The target was a Suppressor of fused-like domain-containing protein from Eubacteriales, with the sequence: MDKKKAYDKITRYLKSHYIKYFCDIYENTEQINMAYNGYPNCPDNTIESCIFFHSNCMEYRAYFTNLGAEICRNSSCRTELFRLFNFINAMVWPCVTDVYASNLYHPSYLYTPRIYMTEDGCYDITATIVIPYDFYEVAQLETEDYLTACIPELMDNLSVVIFGLLLEQFSIEEAINFVKTEVLNEK

The starting design was a 69-residue minibinder: GTRLTHLQHRALQRARTAILEAGVGGDVDFEPSEEFKSIDPDADHTSTFYDGDDETTLTVAEILAIVTR

Co-folded model of the target and the binder:
């Protein structure tokens, strides 16, 4: 599968699933930008995402809204956030279990998001995944559902603890324990 | 036209997402950042918005006008 075919398949999926999007070219790289409403734990109840179409792979990013970035910018707890992200990146697997999927190539087995705060002046809390077009070709629907539903749901689930920490509602120890109990379902 | 900086591009992306959420003719809830306020309205950058069968192309100047009403 090449870039043009992947781009056209993504836009077809978005249209058929009533996902609003806008198209852009940034630094000579085509991108598709999406917004998802109805996520109750996120700032503005919204997750934003985009896909950059590189020569051989899609780079997916999910963000919180401008309000989420402002909370992050104004917080005194950003250093503690880095420790929380270290724990999340080490322990949290956004597994759509293969109990519900017969495809051994489900993206959750190979393409775990990296979750971080940008340090470029944007203060975006970001989940990033890079998926080759050759993988997308063999697991098309699973990849589309993973990027447009599974990752946004993960971000919404993590939003409670992320903004709880940034707004000083959680200590870092309480935040880590929240992830263990409410996200990882440890008892 | 003027090329957007990385910070201006991200600020414009956030504004475009707010427009997308509200609908192009909708009531947009967006708080402009200093980076957003610094965007040249004549920047040579267009965006095409898709909402079901609706397709709308907006310039930077049009986006700025929508979110600053």
């Amino acid at each position: 599968m090449d870039k043009k075919k992947a781009y056209d398949k993504i836009t077809r999926y978005l249209k058929s699933h009533y996902i609003k999007y806008f198209c852009d070219i940034y630094e000579n790289t085509e991108q598709i930008n999406m917004a998802y409403n109805g996520y109750p734990n996120c700032p503005d109840n919204t997750i934003e995402s985009c896909i950059f179409f590189h020569s051989n792979c899609m780079e997916y990013r999910a963000y919180f809204t401008n309000l989420g970035a402002e909370i992050c910018r104004n917080s005194s707890c950003r250093t503690e956030l880095f420790r929380l992200f270290n724990f999340i990146n080490a322990m949290v697997w956004p597994c759509v279990t293969d109990v519900y999927a017969s495809n051994l190539y489900h993206p959750s087995y190979l393409y775990t998001p990296r979750i971080y705060m940008t340090e470029d002046g944007c203060y975006d809390i970001t989940a990033t995944i890079v998926i080759p077009y050759d993988f997308y070709e063999v697991a098309q629907l699973e990849t589309e559902d993973y990027l447009t539903a599974c990752i946004p749901e993960l971000m919404d689930n993590l939003s409670v603890v992320i903004f709880g920490l940034l707004l000083e509602q959680f200590s870092i120890e309480e935040a880590i324990n929240f992830v263990k109990t409410e996200v990882l379902n440890e008892k | 036209g003027t090329r957007l900086t990385h910070l201006q591009h991200r600020a414009l992306q956030r504004a475009r997402t707010a427009i997308l959420e509200a609908g192009v003719g909708g009531d947009v809830d967006f708080e402009p950042s200093e980076e957003f306020k610094s965007i040249d309205p004549d920047a040579d950058h267009t965006s095409t918005f898709y909402d079901g069968d609706d397709e709308t192309t907006l310039t930077v100047a049009e986006i700025l006008a929508i979110v600053t009403r």

The site lay mainly on the target's β-strands, where aromatic residues such as Tyr21, Phe22 and Tyr26 were interspersed with acidic ones, including Asp24 and Glu48. The target's Asp120 and Asp124 added negative charge from a nearby loop. The binder laid its first helix across this surface, while its Thr48 and Tyr50 formed backbone hydrogen bonds with the target's Cys23 and Tyr21, pairing strand with strand. All complexes described here were modeled, and their binding outcomes were predicted rather than measured.

The first variant placed three mutations in the binder's first helix: tryptophan in place of His6, leucine in place of Arg10 and phenylalanine in place of Glu21. Predicted affinity decreased sharply from that of the starting design. Both new aromatic rings found additional packing, but Leu10 touched only the target's Cys122, whereas arginine had also formed salt bridges with Glu48 and Asp124. Removing a positive charge from this acidic patch may have outweighed the gains.

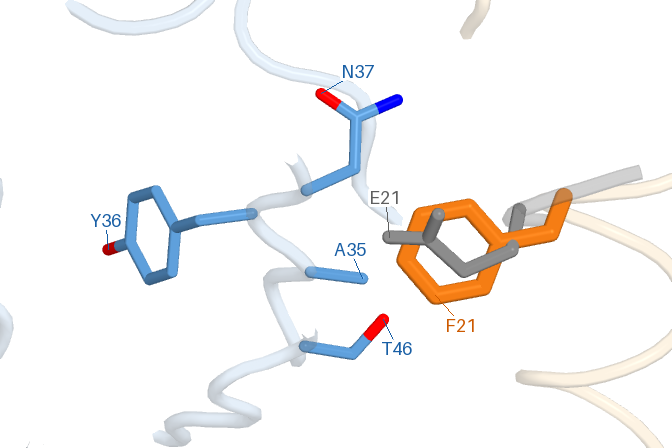
Phenylalanine in place of Glu21 near the target's Ala35, Tyr36, Asn37 and Thr46, with the old side chain gray, the new one orange and target residues blue. The close-ups each come from a single predicted structure, whose polar contacts are dashed; the discussion ignores those that don't recur across predictions.

The starting design was next given serine in place of His6, lysine in place of Leu7 and lysine in place of Arg14. Predicted affinity increased, and this variant became the running best. Lys14 kept the salt bridge to the target's Asp124 and hydrogen-bonded to Asn66, although Lys7 found no steady partner. Ser6 gave up histidine's contacts with the target's Asp120, but the backbone of binder residues 4 to 6 now hydrogen-bonded to Tyr26. The smaller side chain may have let this segment settle against the target.

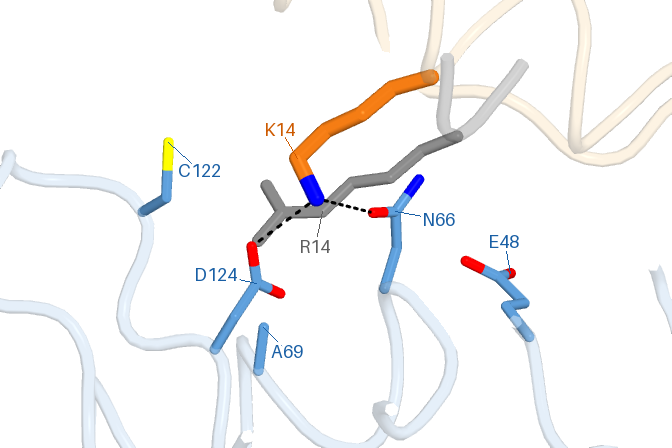
Lysine in place of Arg14, with the target's Glu48, Asn66 and Asp124.

With lysine in place of Arg10, methionine in place of Gln13 and arginine in place of the strand residue Tyr50, predicted affinity fell far below the running best. Lys10 still formed salt bridges. Met13, however, lost glutamine's hydrogen bonds to the target's Asp24 and Gln31, and Arg50 brought a positive charge close to the target's Lys15. Either could have contributed.

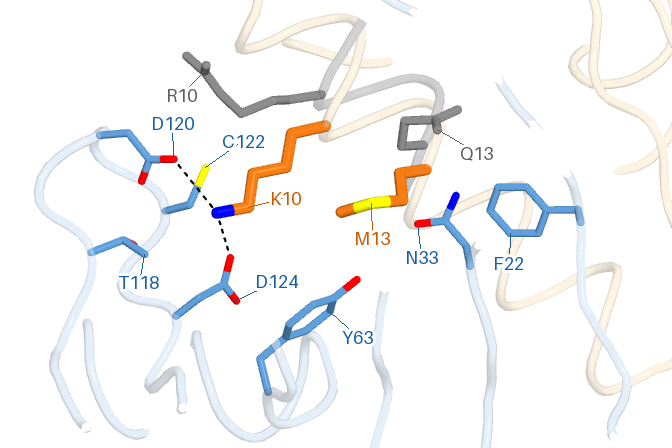
Methionine in place of Gln13 and lysine in place of Arg10, with the target's Phe22, Asp120 and Asp124.

Another variant carried methionine in place of His9, phenylalanine in place of Arg16 and tryptophan in place of Tyr50. The decrease in predicted affinity was large. Trp50 packed more widely, reaching the target's Lys15, Tyr18 and Ile19. Yet the two helix mutations removed a hydrogen bond and a salt bridge to the target's Asp24. Covering a carboxylate with nonpolar groups is usually costly, and probably was here.

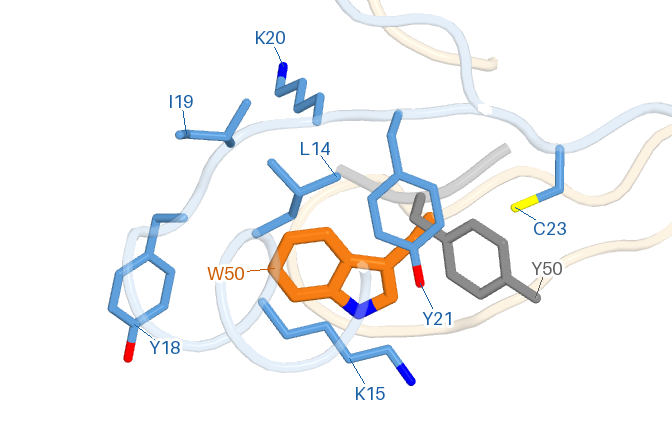
Tryptophan in place of Tyr50, with the target's Lys15, Tyr18, Ile19 and Tyr21.

Phenylalanine in place of His9, lysine in place of Arg10 and alanine in place of Thr17 together lowered predicted affinity steeply. Ala17 still touched the target's Glu48, and Lys10 paired with Asp120 and Asp124. Phe9 packed against the target's Asp24 but could not hydrogen-bond to it, and the binder's Gln13 lost its bond to the same residue, again suggesting a poorly satisfied carboxylate.

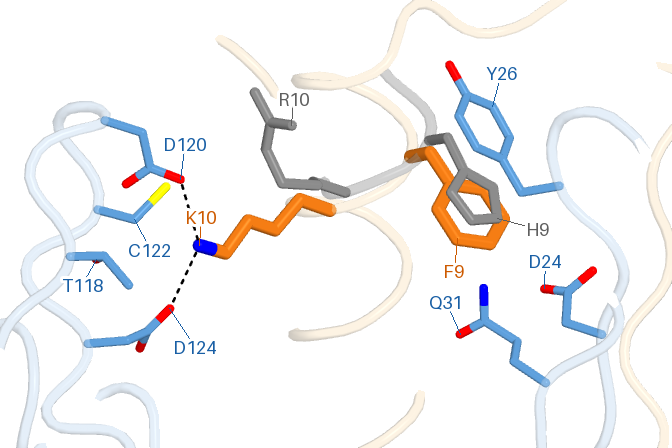
Phenylalanine in place of His9 and lysine in place of Arg10, with the target's Asp24, Tyr26, Asp120 and Asp124.

Arginine in place of Leu4, just before the helix, was combined with asparagine in place of Arg16 and histidine in place of Tyr50. Predicted affinity was essentially unchanged, and the running best was retained. Arg4 only grazed the target, while His50 preserved both strand pairing and packing with the target's Tyr21. Asn16 stayed against the target's Phe22 without arginine's salt bridge to Asp24, so that bridge appeared dispensable.

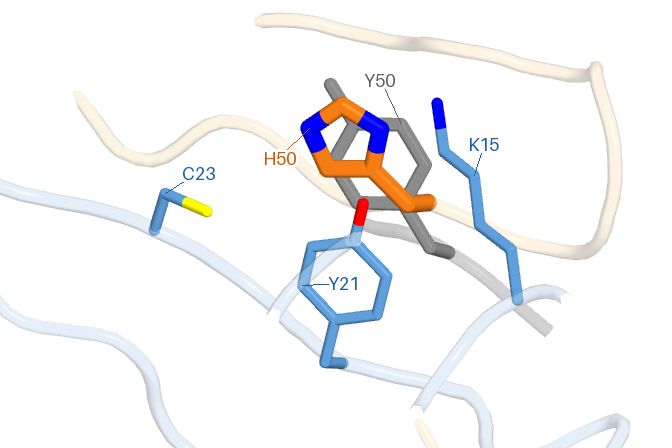
Histidine in place of Tyr50, with the target's Lys15, Tyr21 and Cys23.

When the binder received tyrosine in place of His9, methionine in place of Leu20 and glutamate in place of the loop residue His45, predicted affinity decreased. Tyr9 still hydrogen-bonded to the target's Asp24, and Met20 retained leucine's packing around Tyr21 and Phe22. Glu45, though, replaced a hydrogen bond to the target's Asp24 with a like charge, a plausible penalty. The backbone bonds to the target's Tyr26 also disappeared.

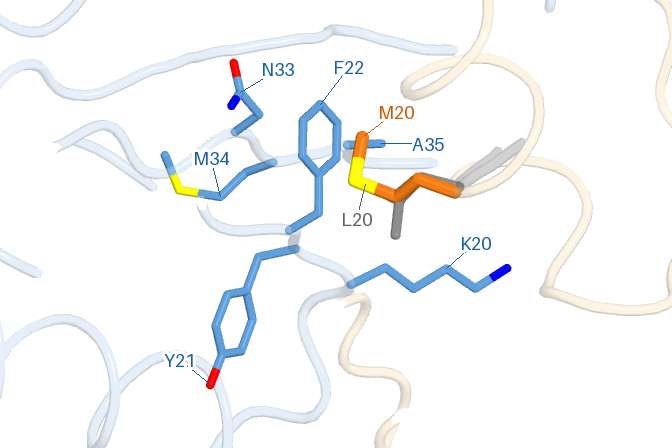
Methionine in place of Leu20, with the target's Lys20, Tyr21, Phe22, Met34 and Ala35.

A variant with alanine in place of Leu20, lysine in place of Tyr50 and alanine in place of Asp51 showed a large decrease in predicted affinity. It could not be placed reliably on the target, so its contacts were unknown. The original side chains had all packed around the target's Lys20 and Tyr21, and changing them together may have stripped that area of support.

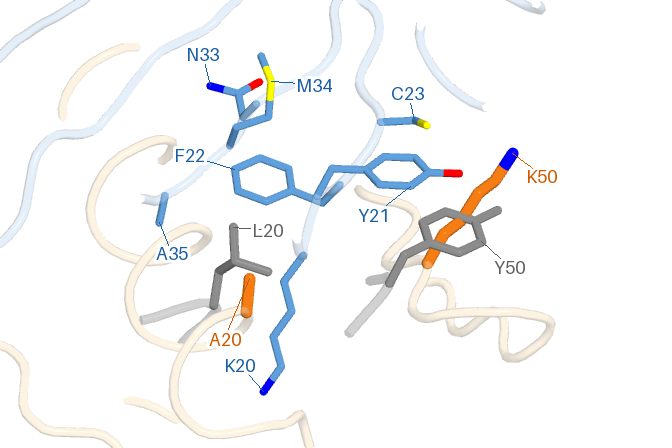
Lysine in place of Tyr50 and alanine in place of Leu20, with the target's Lys20, Tyr21 and Phe22.

The next mutations were arginine in place of Thr5, phenylalanine in place of His9 and tyrosine in place of Gln13. Predicted affinity dropped markedly. Tyr13 made new hydrogen bonds to the target's Asn33 and Tyr63, but neither it nor Phe9 bonded to Asp24 as their predecessors had. Binder residues 5 and 6 also lost their backbone bonds to the target's Tyr26. The new contacts apparently did not compensate.

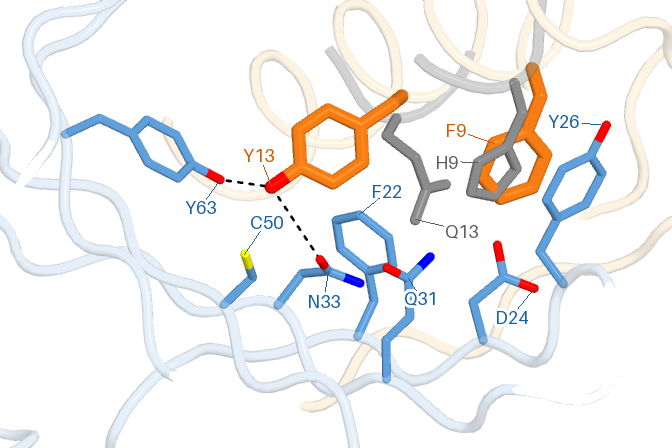
Tyrosine in place of Gln13 and phenylalanine in place of His9, with the target's Asp24, Tyr26, Asn33 and Tyr63.

Tyrosine in place of Leu4 and serine in place of Thr17 also produced a large decrease in predicted affinity. Tyr4 scarcely reached the target's Tyr26, and the backbone bonds from binder residues 4 and 5 were lost. Serine lacks threonine's methyl group and only brushed the target's Glu48, suggesting that position 17 needed some bulk.

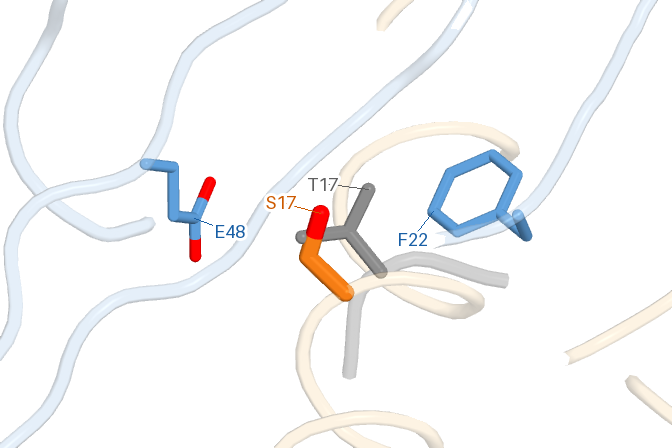
Serine in place of Thr17, with the target's Phe22 and Glu48.

With proline in place of Arg16, lysine in place of Leu20 and asparagine in place of Ser47, predicted affinity decreased greatly. No dependable binding arrangement emerged. Proline tends to disrupt a helix, and lysine would put a charge where leucine had packed on the target's Tyr21 and Phe22, but these remained only possible causes.

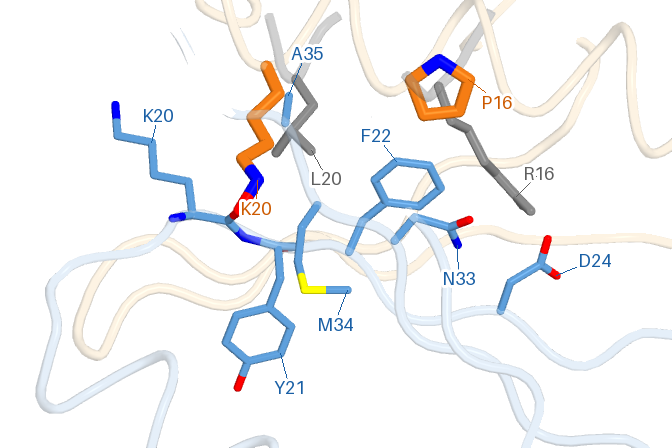
Lysine in place of Leu20 and proline in place of Arg16, with the target's Lys20, Tyr21, Phe22 and Asp24.

Glutamine in place of Arg16 and alanine in place of the strand residue Ser47 increased predicted affinity, giving a new running best. Gln16 kept the packing on the target's Phe22 and exchanged the salt bridge to Asp24 for a hydrogen bond. Ala47 gave up serine's bond to the backbone of the target's Cys23, while the binder's Tyr50 gained packing on that cysteine. These modest changes did not clearly explain the increase.

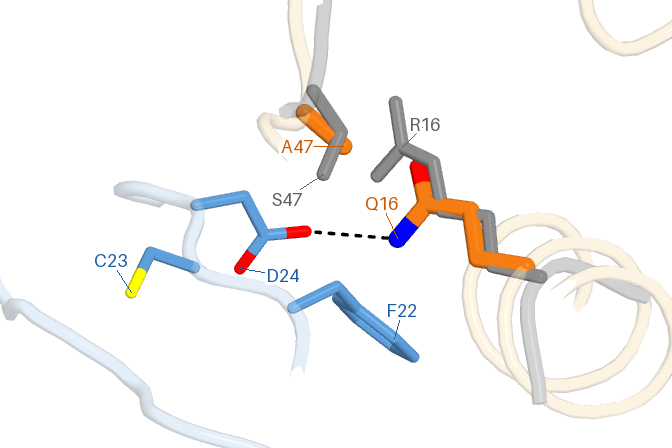
Glutamine in place of Arg16 and alanine in place of Ser47, with the target's Phe22, Cys23 and Asp24.

To this design were added valine in place of Thr17, leucine in place of Glu21 and valine in place of Ile63. Predicted affinity rose, and all three were carried into the running best. Valine, similar to threonine in shape but nonpolar, packed on the target's Phe22 as well as Glu48. Leu21 packed on the target's Ala35 and removed a negative charge that had lain near Glu48. Better packing and less repulsion were likely contributors. Val63, in the third helix, made no steady target contact, but the binder's Lys7 now engaged the target's Asp120 and Cys122.

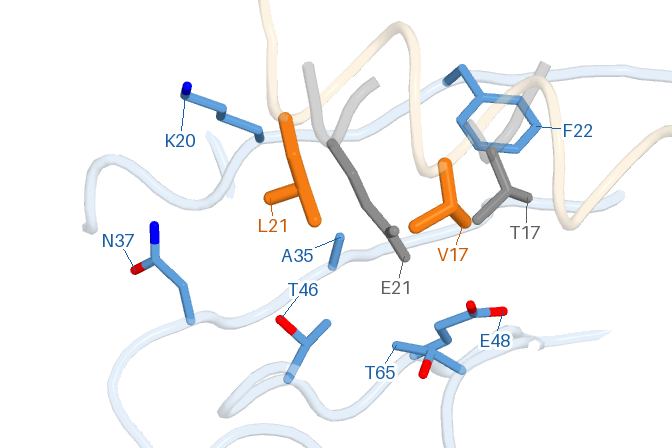
Leucine in place of Glu21 and valine in place of Thr17, with the target's Phe22, Ala35 and Glu48.

Glutamate in place of Lys14, proline in place of Ser33 and arginine in place of Tyr50 decreased predicted affinity. The charge reversal at position 14 removed the salt bridge to the target's Asp124 and the hydrogen bond to Asn66, while Arg50 again lay near the target's Lys15. Both seemed poor electrostatic matches. Position 33, in a binder loop, had no steady target contact before or after.

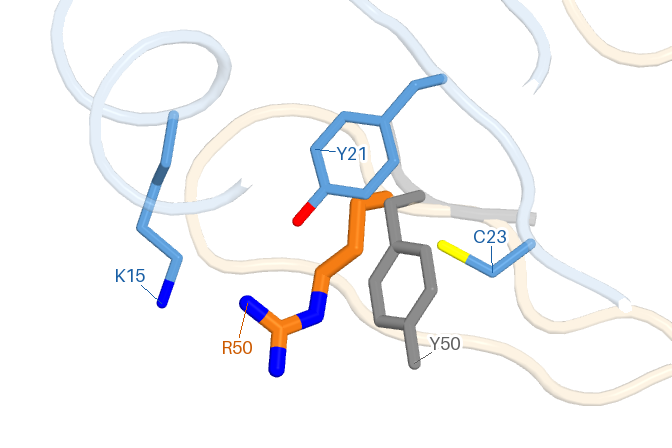
Arginine in place of Tyr50, with the target's Lys15, Tyr21 and Cys23.

With aspartate in place of Ser6 and valine in place of Ala47, predicted affinity again declined from the running best. Val47 added packing on the target's Phe22 and Asp24. Asp6 gained a hydrogen bond to the target's Tyr26 but approached the negatively charged Glu27, and the binder's Arg10 lost its salt bridge to Glu48. The electrostatic costs may have prevailed.

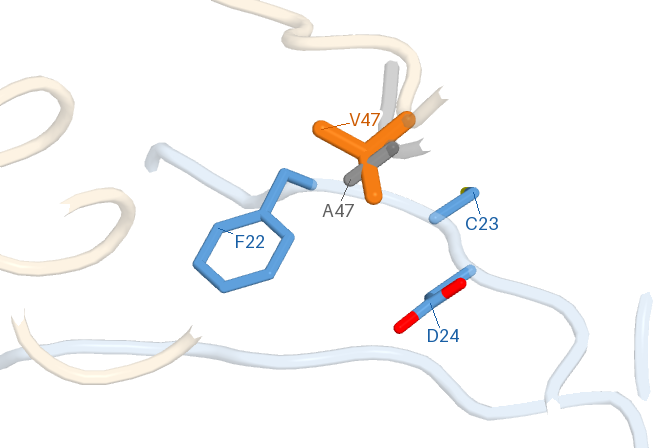
Valine in place of Ala47, with the target's Phe22, Cys23 and Asp24.

The best design overall thus carried Ser6, Lys7, Lys14, Gln16, Val17, Leu21, Ala47 and Val63. Its interface was modeled with confidence, and its predicted affinity was far above that of the starting design. Its sequence was: GTRLTSKQHRALQKAQVAILLAGVGGDVDFEPSEEFKSIDPDADHTATFYDGDDETTLTVAEVLAIVTR

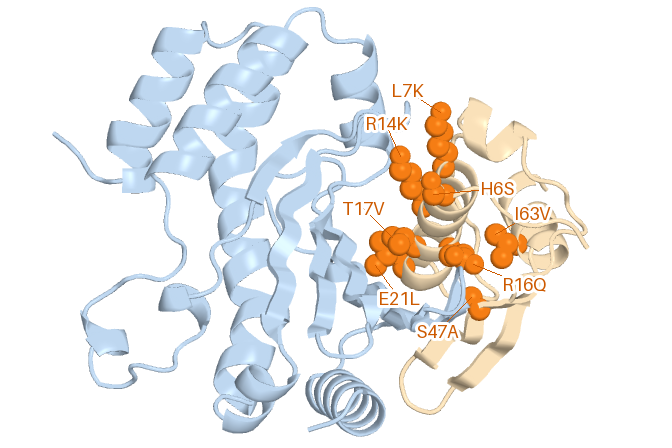
The whole final complex, with the target pale blue, the binder pale orange and side chains that differ from the start as orange spheres.

Because mutations always came in groups, no single one could be credited, but the predictions favored a consistent pattern. Binder residues 48 and 50 paired with the target's edge strand, with tyrosine at 50 packing on Tyr21 and histidine apparently tolerated. A small serine at binder position 6 accompanied backbone bonding to the target's Tyr26. The target's Asp24 was best served by hydrogen-bonding partners such as the binder's His9 and His45, and the acidic patch of Glu48, Asp120 and Asp124 by the binder's Lys7, Arg10 and Lys14. Along the rest of the helix, the predictions favored glutamine at 13 and 16, followed by aliphatic Val17, Leu20 and Leu21 against the target's surface around Phe22 and Ala35.

The predictions disfavored designs with acidic residues at binder positions 6, 14 or 45, positive charge at 50, nonpolar replacements for His9, smaller side chains at 17, a small or charged residue at 20, or proline within the first helix. Added packing was generally not enough when it came with the loss of polar partners for the target's carboxylates.